# Binder edits against tRNA(adenine(34)) deaminase

This site on tRNA(adenine(34)) deaminase poses a problem of mixed chemistry. Isoleucines and a leucine lie among lysines, arginine and glutamates, so a binder must cover greasy surface while accommodating charges of both signs.

Target: MKPERVFMEAAIEEARISAEQGDYAIGAVVVLNGEIIAKSGTLAQIRKNPVLHAEVAVIQNATKKLNSQYLEGCILYTTHEPCPMCAAAAVWARMKGIVFGVRNGDMKAHAAKSENPKYSWRLIDVSCREVLEKGKPALELAEGFMREECLRLFSLSR

Starting 94-residue minibinder: SPETREELIERIEAILKRDRRLAERYARTGDPVDLDQFVDETVDDINVVKQANRDNPENVALAIALFSKGLAEILKIVGPVSPETRARFEAALS

Folding the sequences together gives this model.
């Protein structure tokens, strides 16, 4: 697959919307046949639900849109490296691929420097690639796409 | 511990702020994906709050009242919705 900037730009917009609502500035979109079919940011705080990461929420939106438990042919664009839960969700959805910007290493570096007690930036230190390699079907993976633009989202999580 | 009346009001106001933001985007874009996101998230928000308060009939009634009022204002931004969408909102608000 060849990542396209317009889709990551839409994921970044979702991240901005989540930050305005006091949640983490993380966003995602699902793309099928060159078209965005679903969007979401993080909903964990507003829904009081720790599993409603942007990736999980957007997968739910996409399955409703397609009326299908599977998202075959769909590509997940997300601003931050998916945690193991979200990577596994994409595997269970039989998605074609994942594109992400910010890496786990970037999030660790930010968490080490962060002075804002509201945003702990916790992570489970298992790479997205590691999860995908153990699952079926095999998903395509593009890491660090538009990483610099996605890194700027850290400034929105006050 | 159970949600107080004041906590419930504050939570619903935060939810409606996001729902309005999604509605405003749809009004600008006209994109069916943006409408779908607004409808799906709004219906889910109502149901989640009702479920969380299911053992407190006064809180459920308050939530329905606040969501009904807020959604009526937001739908002025969105414009006419399909009968199927209206039915989804009505079911959630029942």
């Amino acid at each position: 697959m060849k990542p396209e900037r317009v889709f990551m730009e839409a994921a970044i917009e979702e991240a901005r919307i989540s930050a305005e609502q006091g949640d983490y500035a993380i966003g995602a979109v699902v793309v099928l046949n060159g078209e965005i079919i679903a969007k979401s940011g993080t909903l964990a705080q507003i829904r009081k639900n720790p599993v409603l990461h942007a990736e999980v929420a957007v997968i739910q939106n996409a399955t409703k849109k397609l009326n299908s438990q599977y998202l075959e042919g769909c590509i997940l664009y997300t601003t931050h490296e998916p945690c193991p839960m979200c990577a596994a969700a994409a595997v269970w959805a039989r998605m074609k691929g994942i594109v992400f910007g910010v890496r786990n290493g970037d999030m660790k570096a930010h968490a080490a420097k962060s002075e804002n007690p509201k945003y702990s930036w916790r992570l489970i230190d298992v790479s997205c690639r590691e999860v995908l390699e153990k699952g079926k079907p095999a998903l395509e993976l593009a890491e660090g796409f538009m990483r610099e633009e996605c890194l700027r989202l850290f400034s929105l999580s006050r | 511990s159970p949600e107080t009346r004041e906590e419930l009001i504050e939570r619903i106001e935060a939810i409606l702020k996001r729902d309005r933001r999604l509605a405003e985007r749809y009004a600008r874009t006209g994109d069916p994906v943006d409408l779908d996101q607004f409808v799906d998230e709004t219906v889910d928000d109502i149901n989640v709050v009702k479920q969380a308060n299911r053992d407190n009939p006064e809180n459920v009634a308050l939530a329905i009242a606040l969501f009904s009022k807020g959604l009526a204002e937001i739908l002025k931004i969105v414009g006419p919705v399909s009968p199927e969408t209206r039915a989804r909102f009505e079911a959630a608000l029942s």

All structures and binding outcomes here are computed predictions, not measurements. Each trial edits the baseline, the best design so far. Residues are the binder's unless marked as the target's.

## Trial 1: D45R

Problem: Would D45R tighten or loosen the grip on the target?

Solution: Loosen it greatly, the prediction says. D45, on helix 2, forms a salt bridge with target R47. The variant has no reliable placement, plausibly because arginine turns attraction into repulsion.

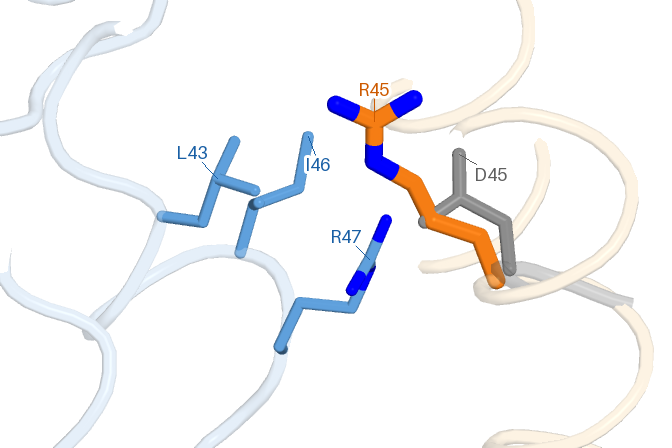
D45R laid onto the earlier pose near target L43, I46 and R47, with the old side chain gray, the new orange and target residues blue. In every panel, a dashed line is a polar contact in that particular model; the text follows the consensus of the predictions, so the two can differ.

## Trial 2: E3F/R18A

Problem: Which binds more tightly, E3F/R18A or the baseline?

Solution: The baseline, by a wide predicted margin. Loop residue E3 pairs with target K48, while R18 on helix 1 lies against target Q21, L43 and I46. Phenylalanine lacks the charge and alanine the reach; either might explain the uncertain docking.

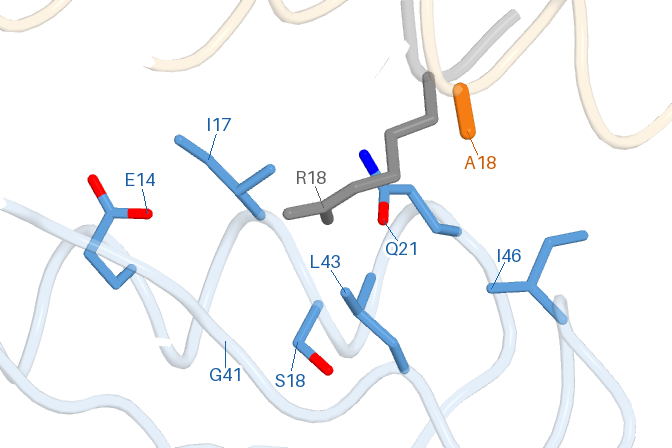
R18A near target Q21, L43 and I46.

## Trial 3: D40S/D44Q

Problem: Suppose someone swaps in D40S/D44Q. Is that an upgrade for binding?

Solution: No, a large predicted downgrade. On helix 2, D40 grazes target K64 and D44 forms a salt bridge with it. The variant finds no dependable orientation, perhaps because it removes two acids from a basic patch.

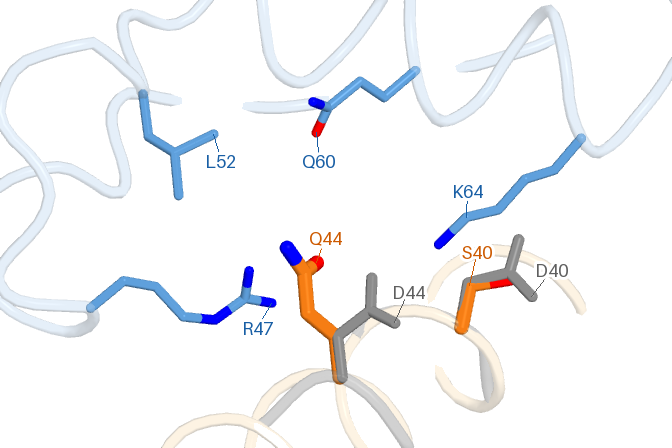
D40S/D44Q laid onto the earlier pose near target R47 and K64.

## Trial 4: K17S

Problem: Is K17S worth synthesizing for tighter binding?

Solution: Probably not; predicted binding looks unchanged. K17 on helix 1 only brushes target E20, and serine only brushes target Q21, so little seems at stake. The baseline keeps lysine.

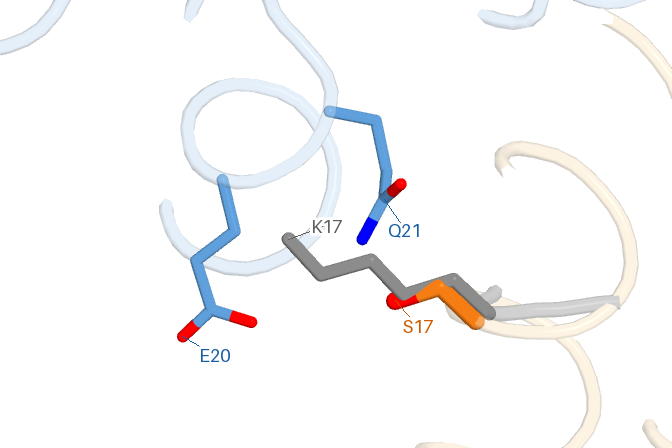
K17S near target E20 and Q21.

## Trial 5: E3R/R18K

Problem: Would E3R/R18K tighten or loosen the grip?

Solution: Loosen it, in the model, and the binding geometry becomes doubtful. R3 replaces the acidic partner of target K48 with a like charge. K18 stays positive but lacks arginine's flat end for covering target Q21, L43 and I46. Either could contribute.

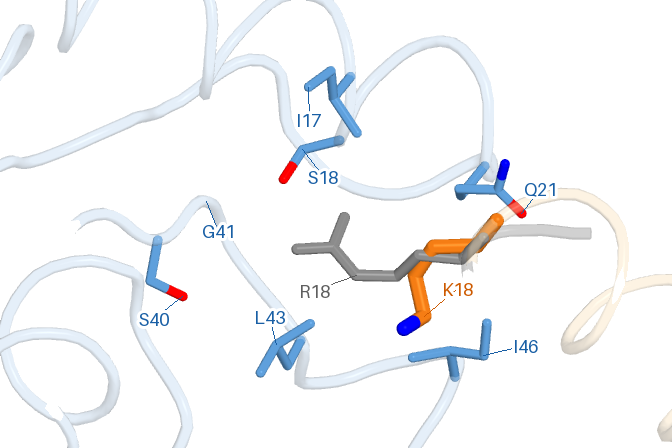
R18K near target Q21, L43 and I46.

## Trial 6: R28I/E41K

Problem: Compare R28I/E41K with the baseline: which binds more tightly?

Solution: The baseline is predicted to, by far. R28 on helix 1 makes no lasting contact, while E41 on helix 2 skims target S40, L43, R47 and N61. Lysine near that arginine might be repelled, but the variant's position is too uncertain to tell.

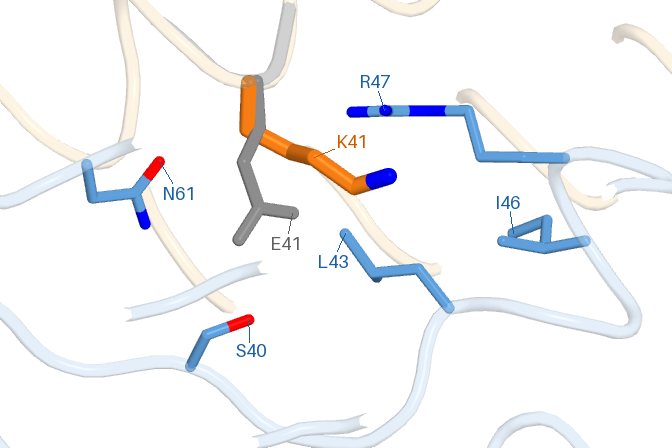
E41K laid onto the earlier pose near target L43, R47 and N61.

## Trial 7: I15L/D44E

Problem: Would swapping in I15L/D44E be an upgrade?

Solution: Yes, a predicted upgrade, and both edits join the baseline. On helix 1, L15 rests against target I46 as isoleucine does. E44 trades aspartate's salt bridge with target K64 for packing against target R47. Its extra methylene may supply the reach, though neither edit is tested alone.

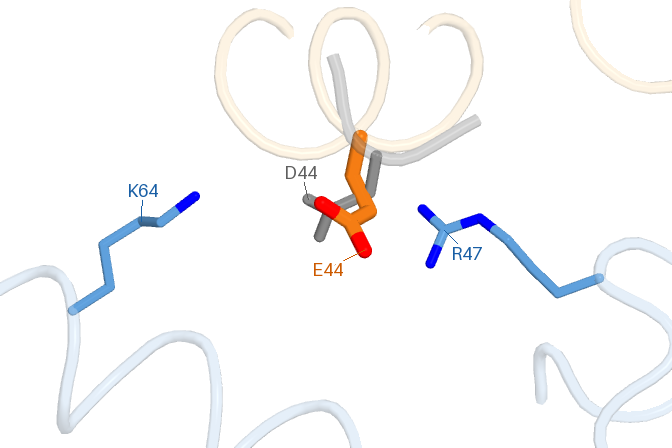
D44E near target R47 and K64.

## Trial 8: A14W/R21W

Problem: Does A14W/R21W merit synthesis for tighter binding?

Solution: No, it is expected to bind far worse. Both positions lie on helix 1. W14 keeps alanine's contact with target I46, adds packing on target Q21 and G22, and hydrogen-bonds to that glutamine's backbone. W21 still touches target I17 but loses the salt bridge to target E20.

Elsewhere, E41 gains a salt bridge to target R47, while Q37 loses its hydrogen bond to target E14. The new contacts apparently cannot repay the losses.

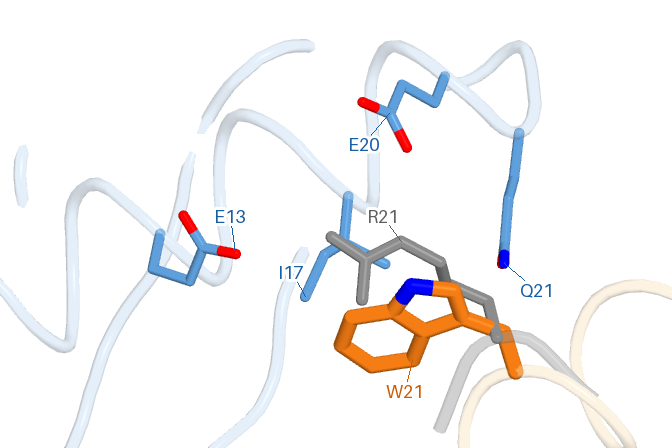
R21W near target I17, E20 and Q21.

## Trial 9: A14L/R18M

Problem: Would A14L/R18M strengthen or weaken the hold?

Solution: Weaken it sharply, by prediction, leaving no convincing docked arrangement. A14 and R18 both touch target I46. Leucine may crowd that spot, and methionine lacks arginine's polar tip for nearby target Q21.

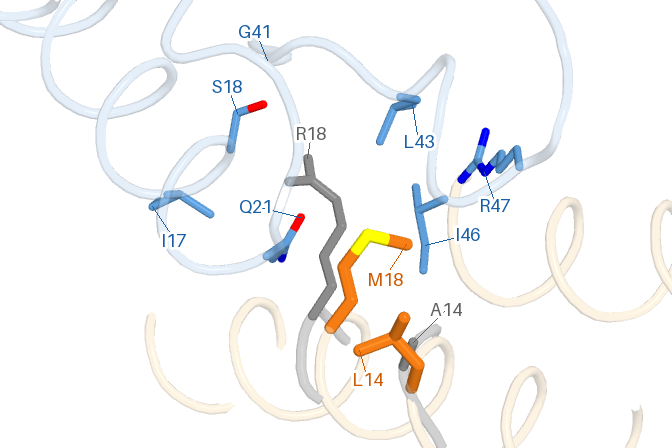
A14L/R18M near target Q21, L43 and I46.

## Trial 10: I12V/E44D

Problem: Between I12V/E44D and the baseline, which binds more tightly?

Solution: The baseline, the model suggests. Neither side chain at position 12, on helix 1, holds a target contact. D44 regains the salt bridge to target K64 but gives up packing on target R47. Together with trial 7, this points toward glutamate, although I12V could also matter.

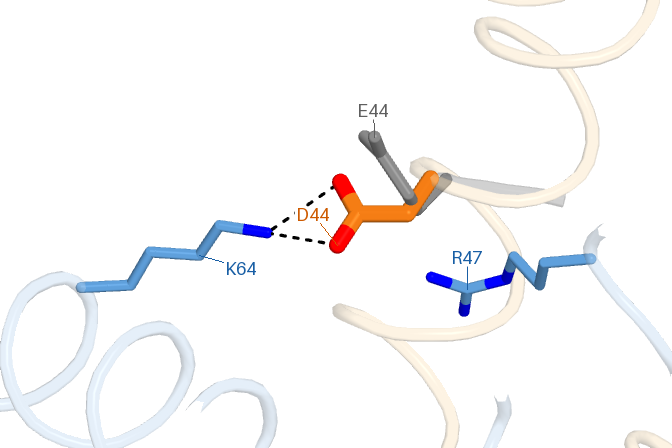
E44D near target R47 and K64.

## Trial 11: A52Q

Problem: Suppose A52Q goes in. Does binding improve?

Solution: Yes, it is predicted to, and Q52 is carried forward. Alanine here on helix 2 makes no regular contact, whereas glutamine's longer amide side chain hydrogen-bonds to the backbone of target R47.

Meanwhile, R11 gains packing and a hydrogen bond to the backbone at target I46, K17 bonds to the backbone of target E20, and R18 loses its packing on target I46. The benefit may therefore be partly indirect.

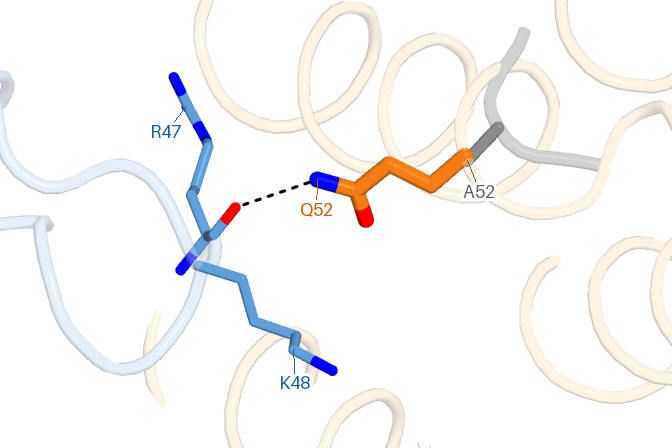
A52Q near target R47 and K48.

## Trial 12: E90A

Problem: Is E90A worth making for tighter binding?

Solution: Probably not; computed binding is about the same. Neither glutamate nor alanine at this helix 4 position engages the target, and the baseline stands.

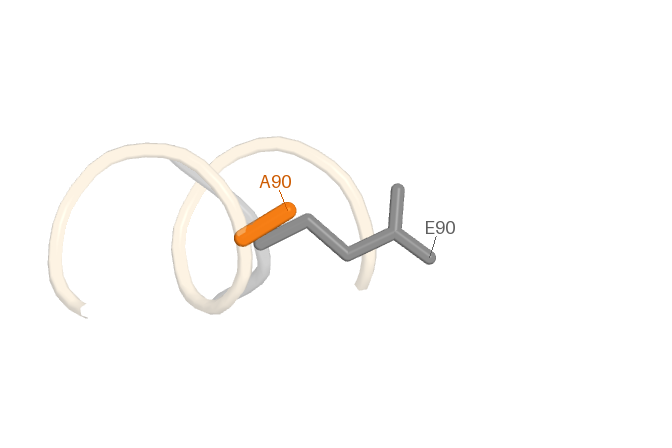
E90A, with no target residue close enough to draw.

## Trial 13: E3R/Q52N

Problem: Would E3R/Q52N tighten or loosen the grip?

Solution: Loosen it greatly, in the prediction. R3 loses the salt bridge to target K48. N52, probably too short, loses the bond to the backbone of target R47. R11 gains a bond there but stops packing on target I46, and K17 lets go of target E20 and Q21.

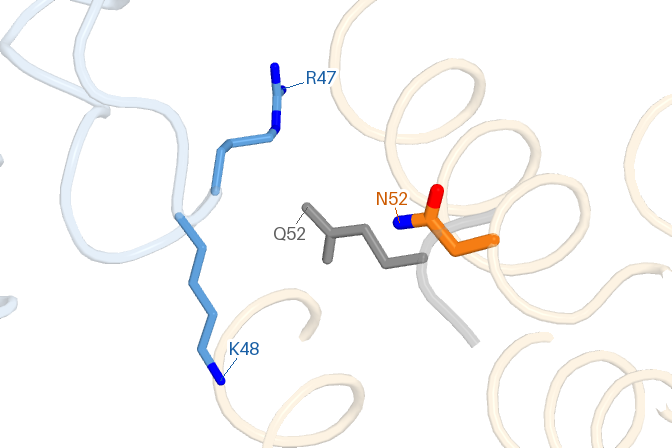
Q52N near target R47 and K48.

## Trial 14: Q37N/E41R

Problem: Which binds more tightly, Q37N/E41R or the baseline?

Solution: The baseline has a large predicted lead, and the variant cannot be placed with confidence. Q37 on helix 2 hydrogen-bonds to target E14 and the backbone of target K39, a span asparagine may not cover. E41's backbone bonds to target R47, which an incoming arginine could repel.

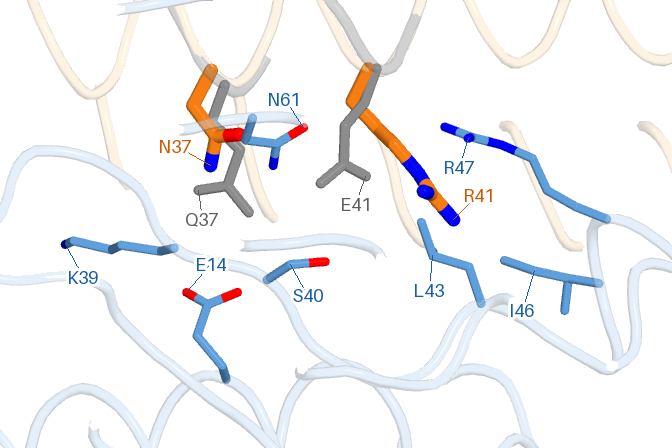
Q37N/E41R laid onto the earlier pose near target E14, K39 and R47.

## Trial 15: R11W/D19Q

Problem: Would putting in R11W/D19Q be an upgrade?

Solution: Yes, a modelled upgrade, and both edits enter the baseline. On helix 1, W11 gives up arginine's packing on target I46 but keeps the bond to its backbone. It still lies against target K48, now without a like charge, which plausibly helps. Position 19 stays out of contact, yet its contribution cannot be excluded.

R18 gains a hydrogen bond to target Q21 and returns to target I46. K17 releases target E20 and Q21, and E41 loses its backbone bond to target R47.

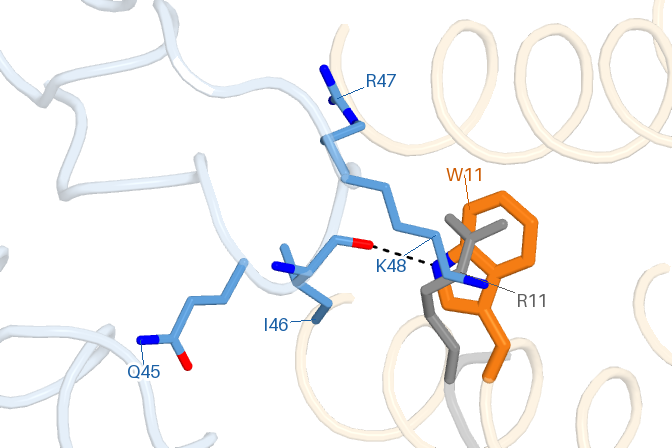
R11W near target I46, R47 and K48.

## Trial 16: K17H/R25P

Problem: Is K17H/R25P worth synthesizing for a tighter hold?

Solution: No, predicted binding is far worse, with no trustworthy pose. K17 has only a glancing contact with target E20, but R25 forms salt bridges with target E13 and E14. Proline cannot replace these and may distort helix 1, making it the likelier cause.

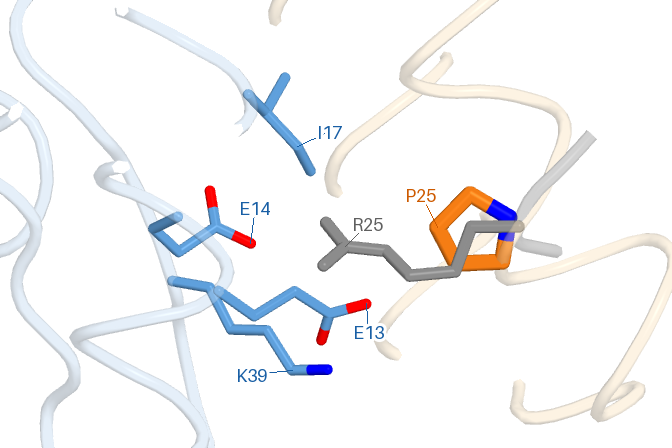
R25P laid onto the earlier pose near target E13, E14 and K39.

## Trial 17: R21H/Q37R

Problem: Would R21H/Q37R tighten or loosen the grip?

Solution: Loosen it greatly, the model indicates. H21 loses arginine's packing on target I17 and its salt bridge to target E20. R37 still packs on target K39, but exchanges glutamine's hydrogen bonds for a salt bridge to target E14. D31 also gains one, to target K39. Salt bridges gained elsewhere apparently do not compensate.

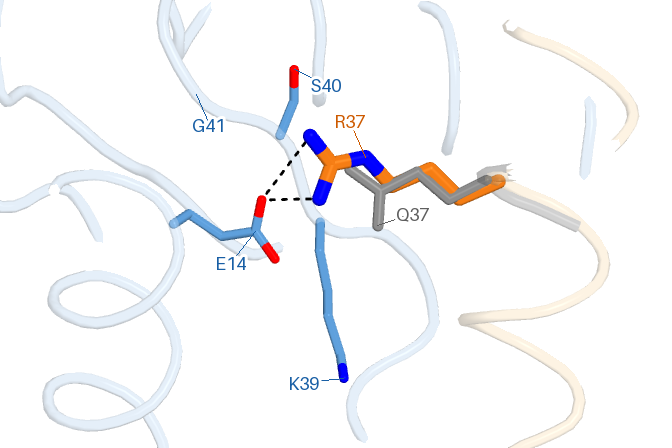
Q37R near target E14 and K39.

## What this target wants

The best design comes from trial 15 and carries R11W/I15L/D19Q/D44E/A52Q. It has a confidently modelled interface and is predicted to bind far better than the start.

Final sequence: SPETREELIEWIEALLKRQRRLAERYARTGDPVDLDQFVDETVEDINVVKQQNRDNPENVALAIALFSKGLAEILKIVGPVSPETRARFEAALS

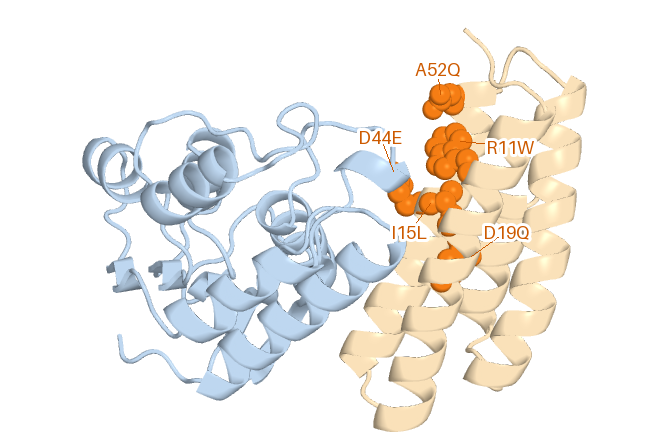
The final complex, with the target pale blue, the binder pale orange and changed side chains as orange spheres.

The predictions favor small A14, aliphatic L15 and long R18 around target I46, with uncharged W11 against target K48. They favor arginines at 21 and 25 facing target E20, E13 and E14, and Q37 linking target E14 to the backbone of target K39. Q52 is also favored, although its hydrogen bond is not evident in the final model.

Acids suit the basic patches: E3 for target K48, and E41, E44 and D45 around target R47. Positions never edited add packing from V33 on target I36, I37 and K39, and salt bridges from D34 and D36 to target K39 and K65.

The predictions discourage positive charge at 3, 41 and 45, bulk at 14, shorter amides at 37 and 52, and replacing R18, R21 or R25. Of these warnings, only the one at 45 rests on a lone edit; the others are inferences from paired changes.